Mutating a nanobody against a phage baseplate plug protein

The target was a phage baseplate plug family protein from Desulfovibrio.

Target sequence: MLELPLEATVNQEFLVTLGEQDCTVALYQRGAGMYLDLRVGGVTVCQGAICQPGIGIIQAATDTFEGQLYMLDERSRPDQQQAPQWTGLGTRWRLYWLTPEEVDEVETANFEAALNG

Starting nanobody, numbered sequentially rather than by an antibody scheme: EVQLVESGGGLVQAGDSLRLSCTASGRSISNDIMAWFRQAPGKEREFVSVIYWRSGRTDYADSVRGRFSISADSAKNTVYLQMNSLKPEDTAVYYCAVRPLFANGPVVDPRSYLHWGQGTQVTVSS

Folding the sequences together gives this model.
């Protein structure tokens, strides 16, 4: 699980290597929505993907990008979760990359924890 | 924007079957945790069933286990609830909901769910 460092700004674009994947990430707010564009080696994987707290950003099946991106609201209470705002990027809202194996591990832990409700 | 729309509700007799559908628009739900909840008049919203779409894992409330079955069709971006051997106690508004993978709290807690449909009425007469 790797954090992608963010600046608290309305628009940003940066290069990042995720595993062996050379990616270009654009992150931008338009109105109330936070959106992400992803390219891997110049190939567009997504454009205008909405960032919702704890929901996978990359939604189309692709063999061009391994893993998943999650925008997490770092507040712990479920009733305090909110959509990302640019003023809180890098502090309250942080962007993470998970490998496919890490996603499987989180899902398994979530399922096992749900049995205790 | 994400929208969830339930359909398939209606008035049926005890012992009948009914299939509910929940279709998402605005995004694919094929990597999400999806659940059905229900709310009878004067009662709290209660957990019915969950599907972990990626792994295909499912679970059910004890009151519906063995009678209800949850499934998904990624091509149609739709989750189904097959309800068999319906009882008057199953009468409620049925809601579908999306839970973030990183949500805190148990899957039965409706506060851990981010998006909700508007609901579909199921009425089971004796």
């Amino acid at each position: 699980m790797l954090e992608l460092p963010l600046e608290a700004t309305v628009n940003q674009e940066f290069l990042v290597t995720l595993g062996e994947q050379d990616c270009t990430v654009a992150l931008y707010q338009r109105g109330a929505g936070m959106y992400l564009d992803l390219r891997v080696g110049g190939v567009t994987v997504c454009q205008g993907a909405i960032c919702q707290p704890g929901i996978g950003i990359i939604q189309a099946a692709t063999d061009t990008f391994e893993g998943q991106l999650y925008m997490l609201d770092e507040r712990s209470r479920p009733d305090q979760q909110q959509a990302p705002q640019w003023t809180g990027l890098g502090t309250r809202w942080r962007l993470y990359w998970l490998t496919p194996e890490e996603v499987d591990e989180v899902e398994t832990a979530n399922f096992e924890a749900a049995l205790n409700g | 924007e994400v929208q969830l729309v339930e359909s398939g509700g209606g008035l049926v007799q005890a012992g009948d079957s009914l299939r509910l559908s929940c279709t998402a628009s605005g995004r694919s739900i094929s990597n999400d945790i999806m659940a059905w909840f229900r709310q009878a008049p004067g009662k709290e919203r209660e957990f019915v069933s969950v599907i972990y779409w990626r792994s295909g894992r499912t679970d059910y409330a004890d009151s519906v286990r063995g009678r209800f079955s949850i499934s998904a069709d990624s091509a149609k971006n739709t989750v189904y609830l097959q309800m068999n051997s319906l009882k008057p106690e199953d009468t409620a508004v049925y809601y579908c909901a999306v839970r973030p993978l990183f949500a805190n709290g148990p899957v039965v807690d409706p506060r851990s769910y981010l998006h909700w449909g508007q609901g579909t009425q199921v009425t089971v007469s004796s």

All structures and outcomes described here were predicted computationally, and none was measured.

In the first trial, predicted binding by the Y52F/N104L/V108T variant trailed that of the parent sequence, the best design so far. Binder Y52 had lain against target E107, N110 and F111 and hydrogen-bonded to N110, while binder N104 had bonded to the backbone of target S76. Neither replacement side chain could form such bonds, but the variant could not be placed reliably, so the cause remained uncertain.

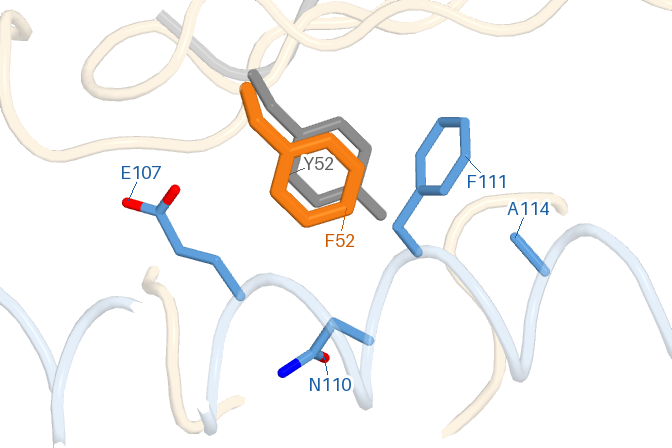
Y52F near target E107, N110 and F111, with the old side chain gray, the new one orange and target residues blue. Only one of the repeated predictions is pictured each time, with dashes for its possible hydrogen bonds; the text goes by what most predictions agree on, which may be fewer bonds.

The S55L/R111F/L114Y variant looked, in the model, like a worse binder than the parent sequence. Binder S55 had hydrogen-bonded to target E107, and binder L114 had rested on target Q52 and I55. Losing the serine hydroxyl may have mattered, although no dependable pose emerged to test this.

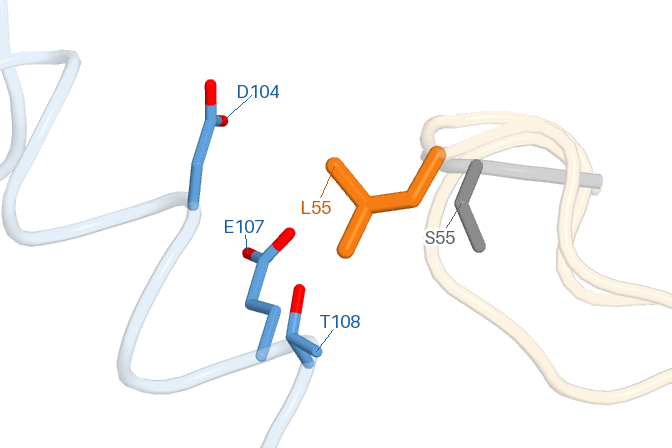
S55L beside target D104, E107 and T108.

According to the structural model, P100G increased binding to the target, and it was carried forward. Proline had packed against target G54 and I55, which glycine only grazed. However, binder F102 gained a backbone hydrogen bond with target G54, and binder R57 a salt bridge with target E107. A more flexible backbone probably let the CDR3 loop settle more favorably.

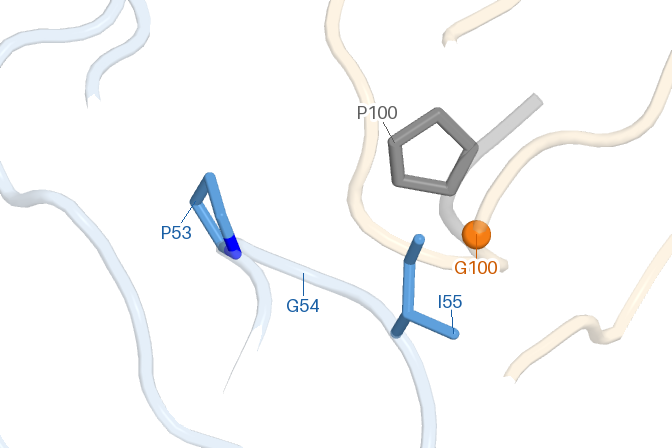
P100G beside target P53, G54 and I55.

Predicted engagement of the target intensified with M34V/D59T, and both mutations were kept. Binder position 34 made no lasting contact in either form. At binder position 59, aspartate had lain against target L115, whereas threonine met target F111; an uncharged side chain plausibly suited this nonpolar surface. Binder N31 also gained a hydrogen bond to the backbone of target I58.

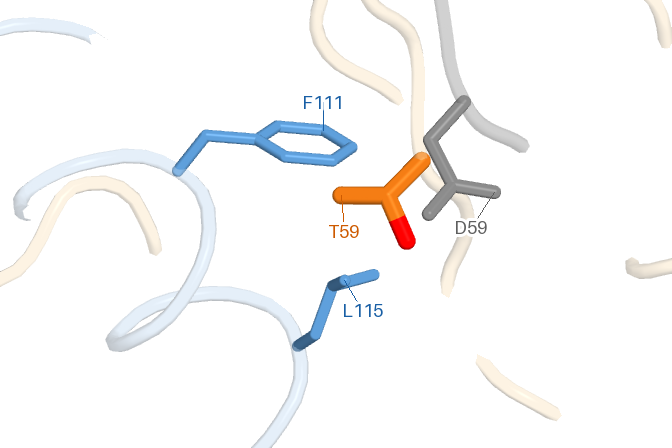
D59T with target F111 and L115.

With Y52F/W53L/G105N, the nanobody was expected to bind the target better, and this variant became the parent sequence. Binder F52 gave up the hydrogen bond to target N110 but kept the ring's packing against E107, N110 and F111. Binder N105 sat more fully on target P78 than glycine had, and position 53 stayed clear of the target. Y52F had also appeared in the first trial, so its own effect could not be read from either combination.

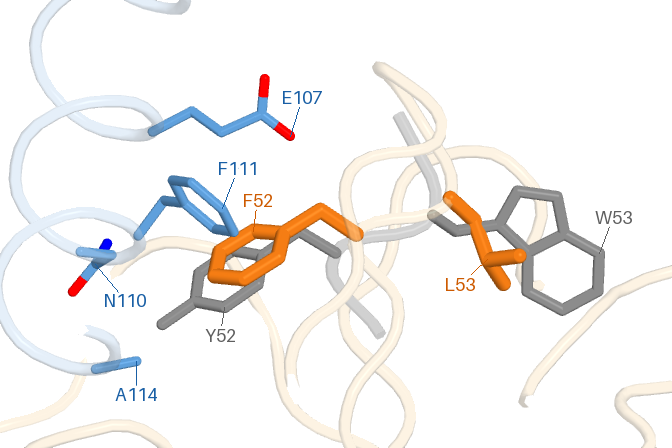
Y52F and W53L near target E107, N110 and F111.

The I29Y/N105Q/H115F form was predicted to grip the target about as tightly as the parent sequence, and was not adopted. Binder Y29 merely brushed target Q59, and Q105 preserved the contact with target P78. Binder F115 traded histidine's hydrogen bond to target Q52 for packing against Q52 and I55, perhaps an even exchange.

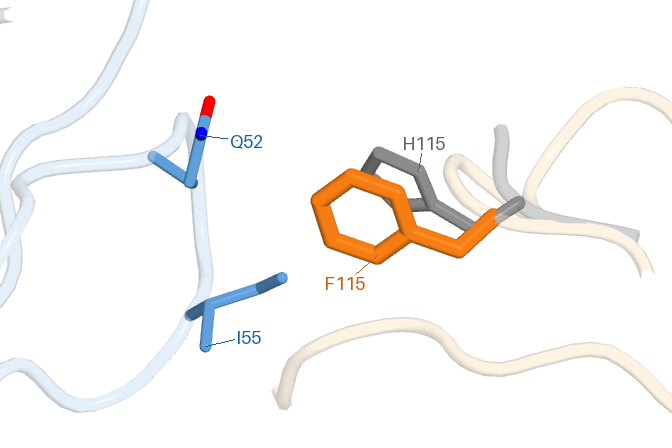
H115F with target Q52 and I55.

Computed binding by the F52S/L101F variant fell far behind that of the parent sequence. Binder S52 hydrogen-bonded to target E107 and still touched F111, but lacked the ring's broader coverage of the helix. Binder F101 reached target L98 while losing leucine's contact with E107 and backbone bond to N110. Its neighbor F102 lost its backbone bond with target G54, suggesting that the bulkier residue had disturbed the loop.

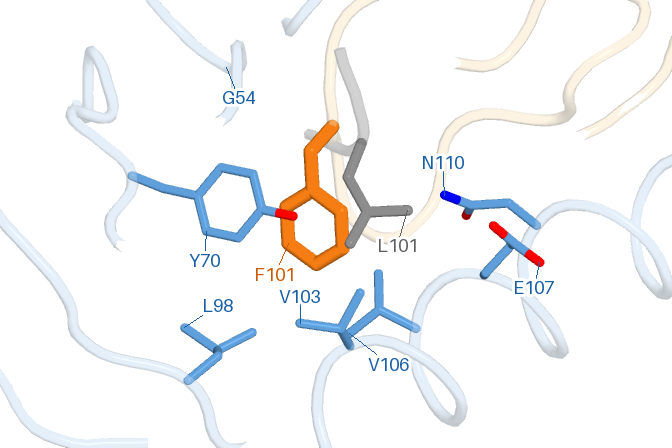
L101F among target G54, Y70, L98, V103, V106, E107 and N110.

The D32T/S55T/R99G variant looked like a better binder in the prediction and became the parent sequence. Binder T55 retained serine's hydrogen bond to target E107 and added packing against it, consistent with keeping a hydroxyl while gaining a methyl group. Positions 32 and 99 made only glancing contacts before and after. Binder R27 gained a hydrogen bond to the backbone of target G56, and the backbone of binder S28 bonded to target Q59, so the benefit may have been distributed.

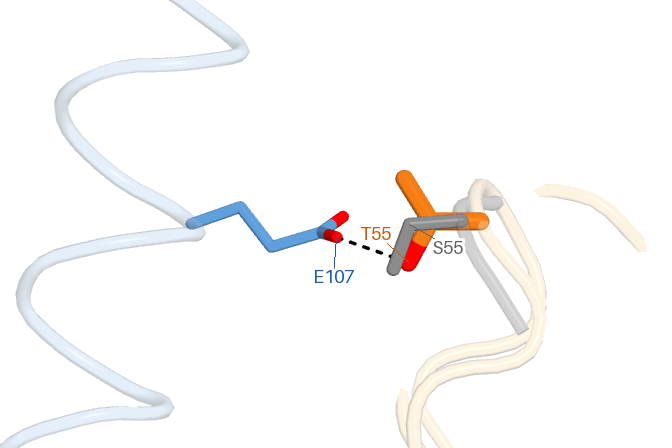
S55T beside target E107.

In the structural model, S30P/T59S/N104D sharply decreased binding. Binder P30, S59 and D104 packed against target Q59, A114 and P78, respectively, where their predecessors had made only light contact. Yet binder R27 lost its hydrogen bonds to target Q52 and G56. Proline may have reshaped CDR1, though its effect was not isolated.

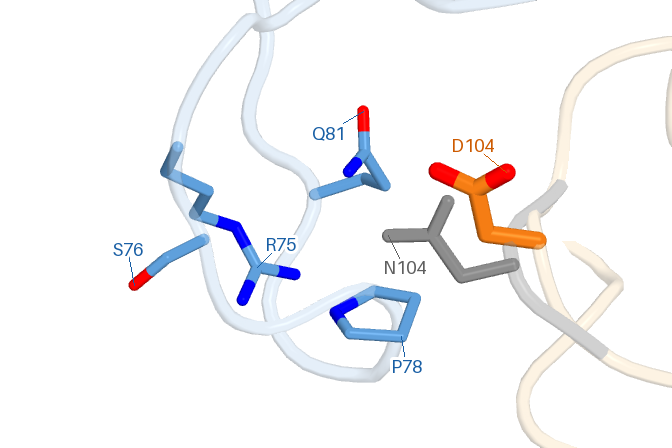
N104D near target R75, S76, P78 and Q81.

Modelled engagement of the target waned greatly with L101Y/V107T, and no reliable complex was obtained. Binder L101 had fitted against target V106 and E107, with its backbone bonded to G54 and N110, while binder V107 had covered target N110 and A114. As with phenylalanine earlier, an aromatic ring at position 101 may have been too large.

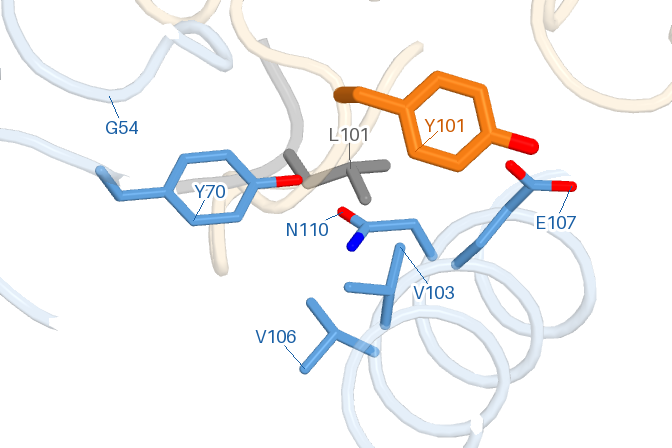
L101Y laid onto the parent's pose, near target G54, V106, E107 and N110.

With R27I/R57K/L114F, the nanobody was expected to bind far worse. Binder I27 touched target I50 and I55 but could not replace arginine's hydrogen bonds to Q52 and G56. Binder K57 stayed against target F111 but lost the salt bridge to E107 and the hydrogen bond to T108. Binder F114 added contact with target Q52, which apparently could not offset those polar losses.

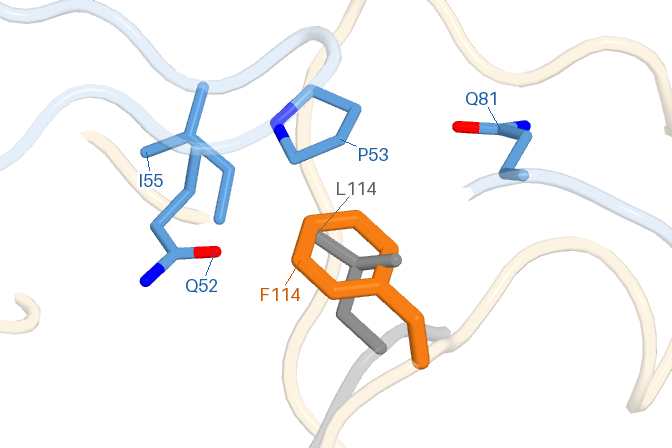
L114F with target Q52, P53 and I55.

The S30P/F52M/N104T form was predicted to grip the target much less tightly, and its position on the target was unresolved. Binder S30 and N104 had been peripheral, whereas F52 had packed against target E107, N110 and F111. Flexible methionine may have been a poor substitute for the flat ring, but S30P was also suspect.

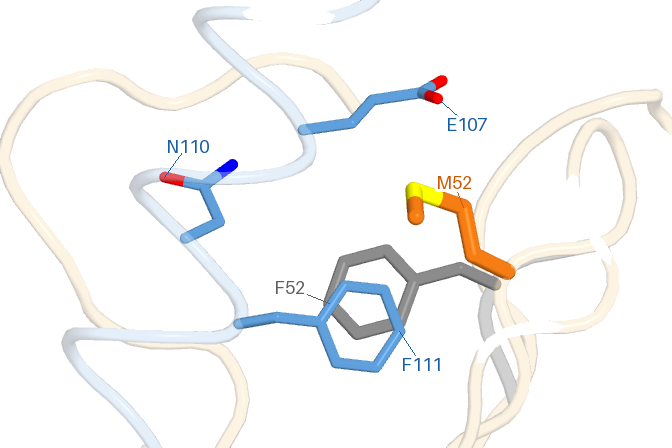
F52M near target E107, N110 and F111.

Predicted binding by the S30G variant trailed that of the parent sequence by a wide margin. Serine had only skimmed target Q59, and glycine skimmed Q59 and A61. Although binder N31 gained a backbone bond with target Q59, binder R27 and S28 lost their bonds to target G56 and Q59, respectively, and binder R57 lost its salt bridge. This single mutation, together with the proline variants, suggested that serine helped maintain the shape of CDR1.

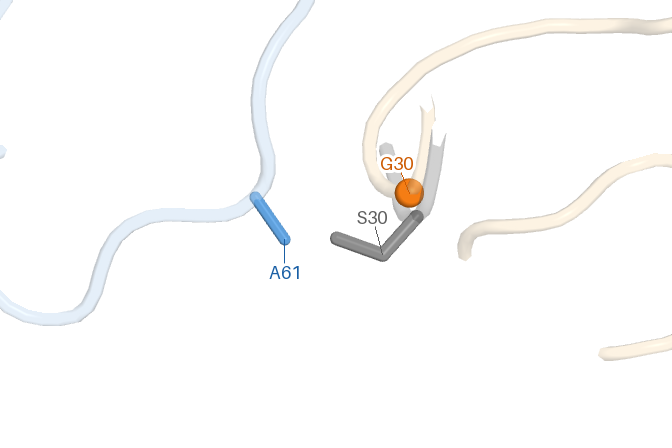
S30G near target A61, with the parent binder laid onto the new pose.

The R27F/A103G/V107T variant looked like a worse binder in the model. Binder F27 scarcely reached target Q52 and Q59 and lacked arginine's hydrogen bonds. Binder T107 made looser contact with target N110 and A114 than valine had, and G103 lost alanine's slight contact with target Q81. Both edges of the interface seemed to have loosened.

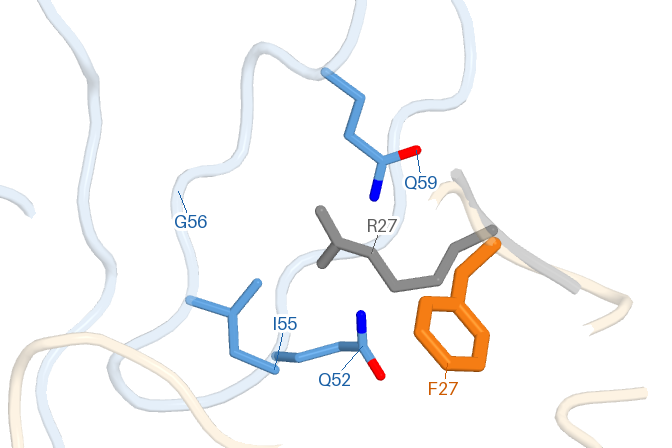
R27F near target Q52, I55, G56 and Q59.

According to the model, S28A/G99F/N105I greatly decreased binding, leaving no trustworthy pose. Binder S28 had packed and bonded against target Q59, while G99 and N105 had lightly touched target I55 and P78, respectively. Phenylalanine might have crowded the loop, but position 99 had earlier accommodated arginine, so size alone was an incomplete explanation.

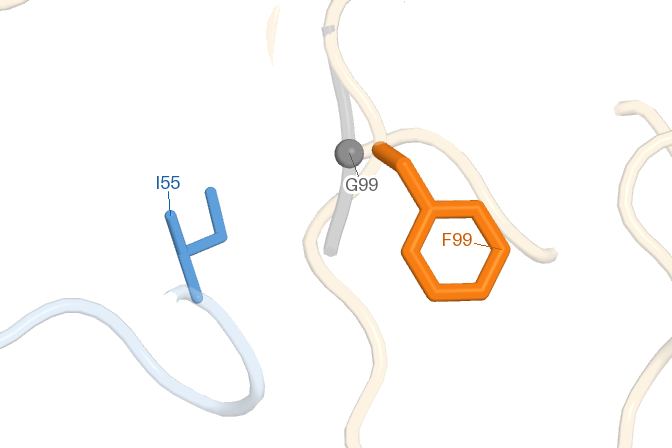
G99F laid onto the parent's pose beside target I55.

Predicted engagement of the target waned steeply with F52Y/N105G, and the binding arrangement was uncertain. Binder F52 had lain on target E107, N110 and F111, and binder N105 had grazed target P78. Both mutations restored residues that earlier designs had tolerated, so their effect apparently depended on the surrounding sequence. The contacts did not explain the loss.

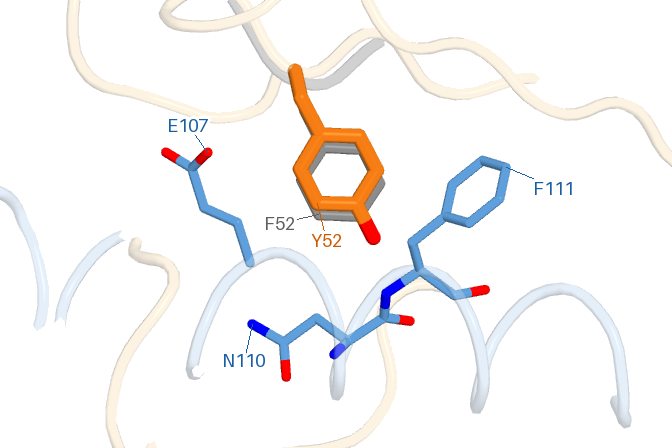
F52Y near target E107, N110 and F111.

The best design overall came from the eighth trial and carried D32T/M34V/Y52F/W53L/S55T/D59T/R99G/P100G/G105N. It was predicted to bind far better than the starting nanobody, with a confidently modelled interface.

Final sequence: EVQLVESGGGLVQAGDSLRLSCTASGRSISNTIVAWFRQAPGKEREFVSVIFLRTGRTTYADSVRGRFSISADSAKNTVYLQMNSLKPEDTAVYYCAVGGLFANNPVVDPRSYLHWGQGTQVTVSS

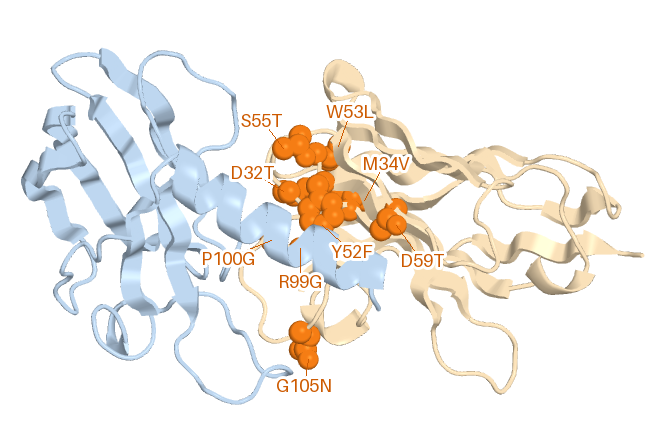
The final complex, with the target pale blue, the binder pale orange and side chains that differ from the start as orange spheres.

The predictions favored a hydrophobic center in CDR3, with binder L101 against target V106 and E107, and binder F102 against target Y70, L72, L98 and V106. Both formed backbone bonds with target G54, and flexible glycine was preferred to proline at binder position 100. Along the target helix, the favored binder residues were phenylalanine at 52 against F111, a small hydroxyl-bearing residue at 55 beside E107, arginines at 54 and 57 facing the acidic D104 and E107, and valines at 107 and 108 against A114. At the target loop spanning Q52 to Q59, the predictions favored hydrogen bonding by binder R27, S28, N31 and H115, supported by serine at 30.

The clearest mutation to avoid was S30G. Proline at 30, aromatic residues at 101, threonine at 107, loss of the ring at 52 and replacement of R27 or R57 also accompanied poorer predicted binding, although each was tried only alongside other mutations.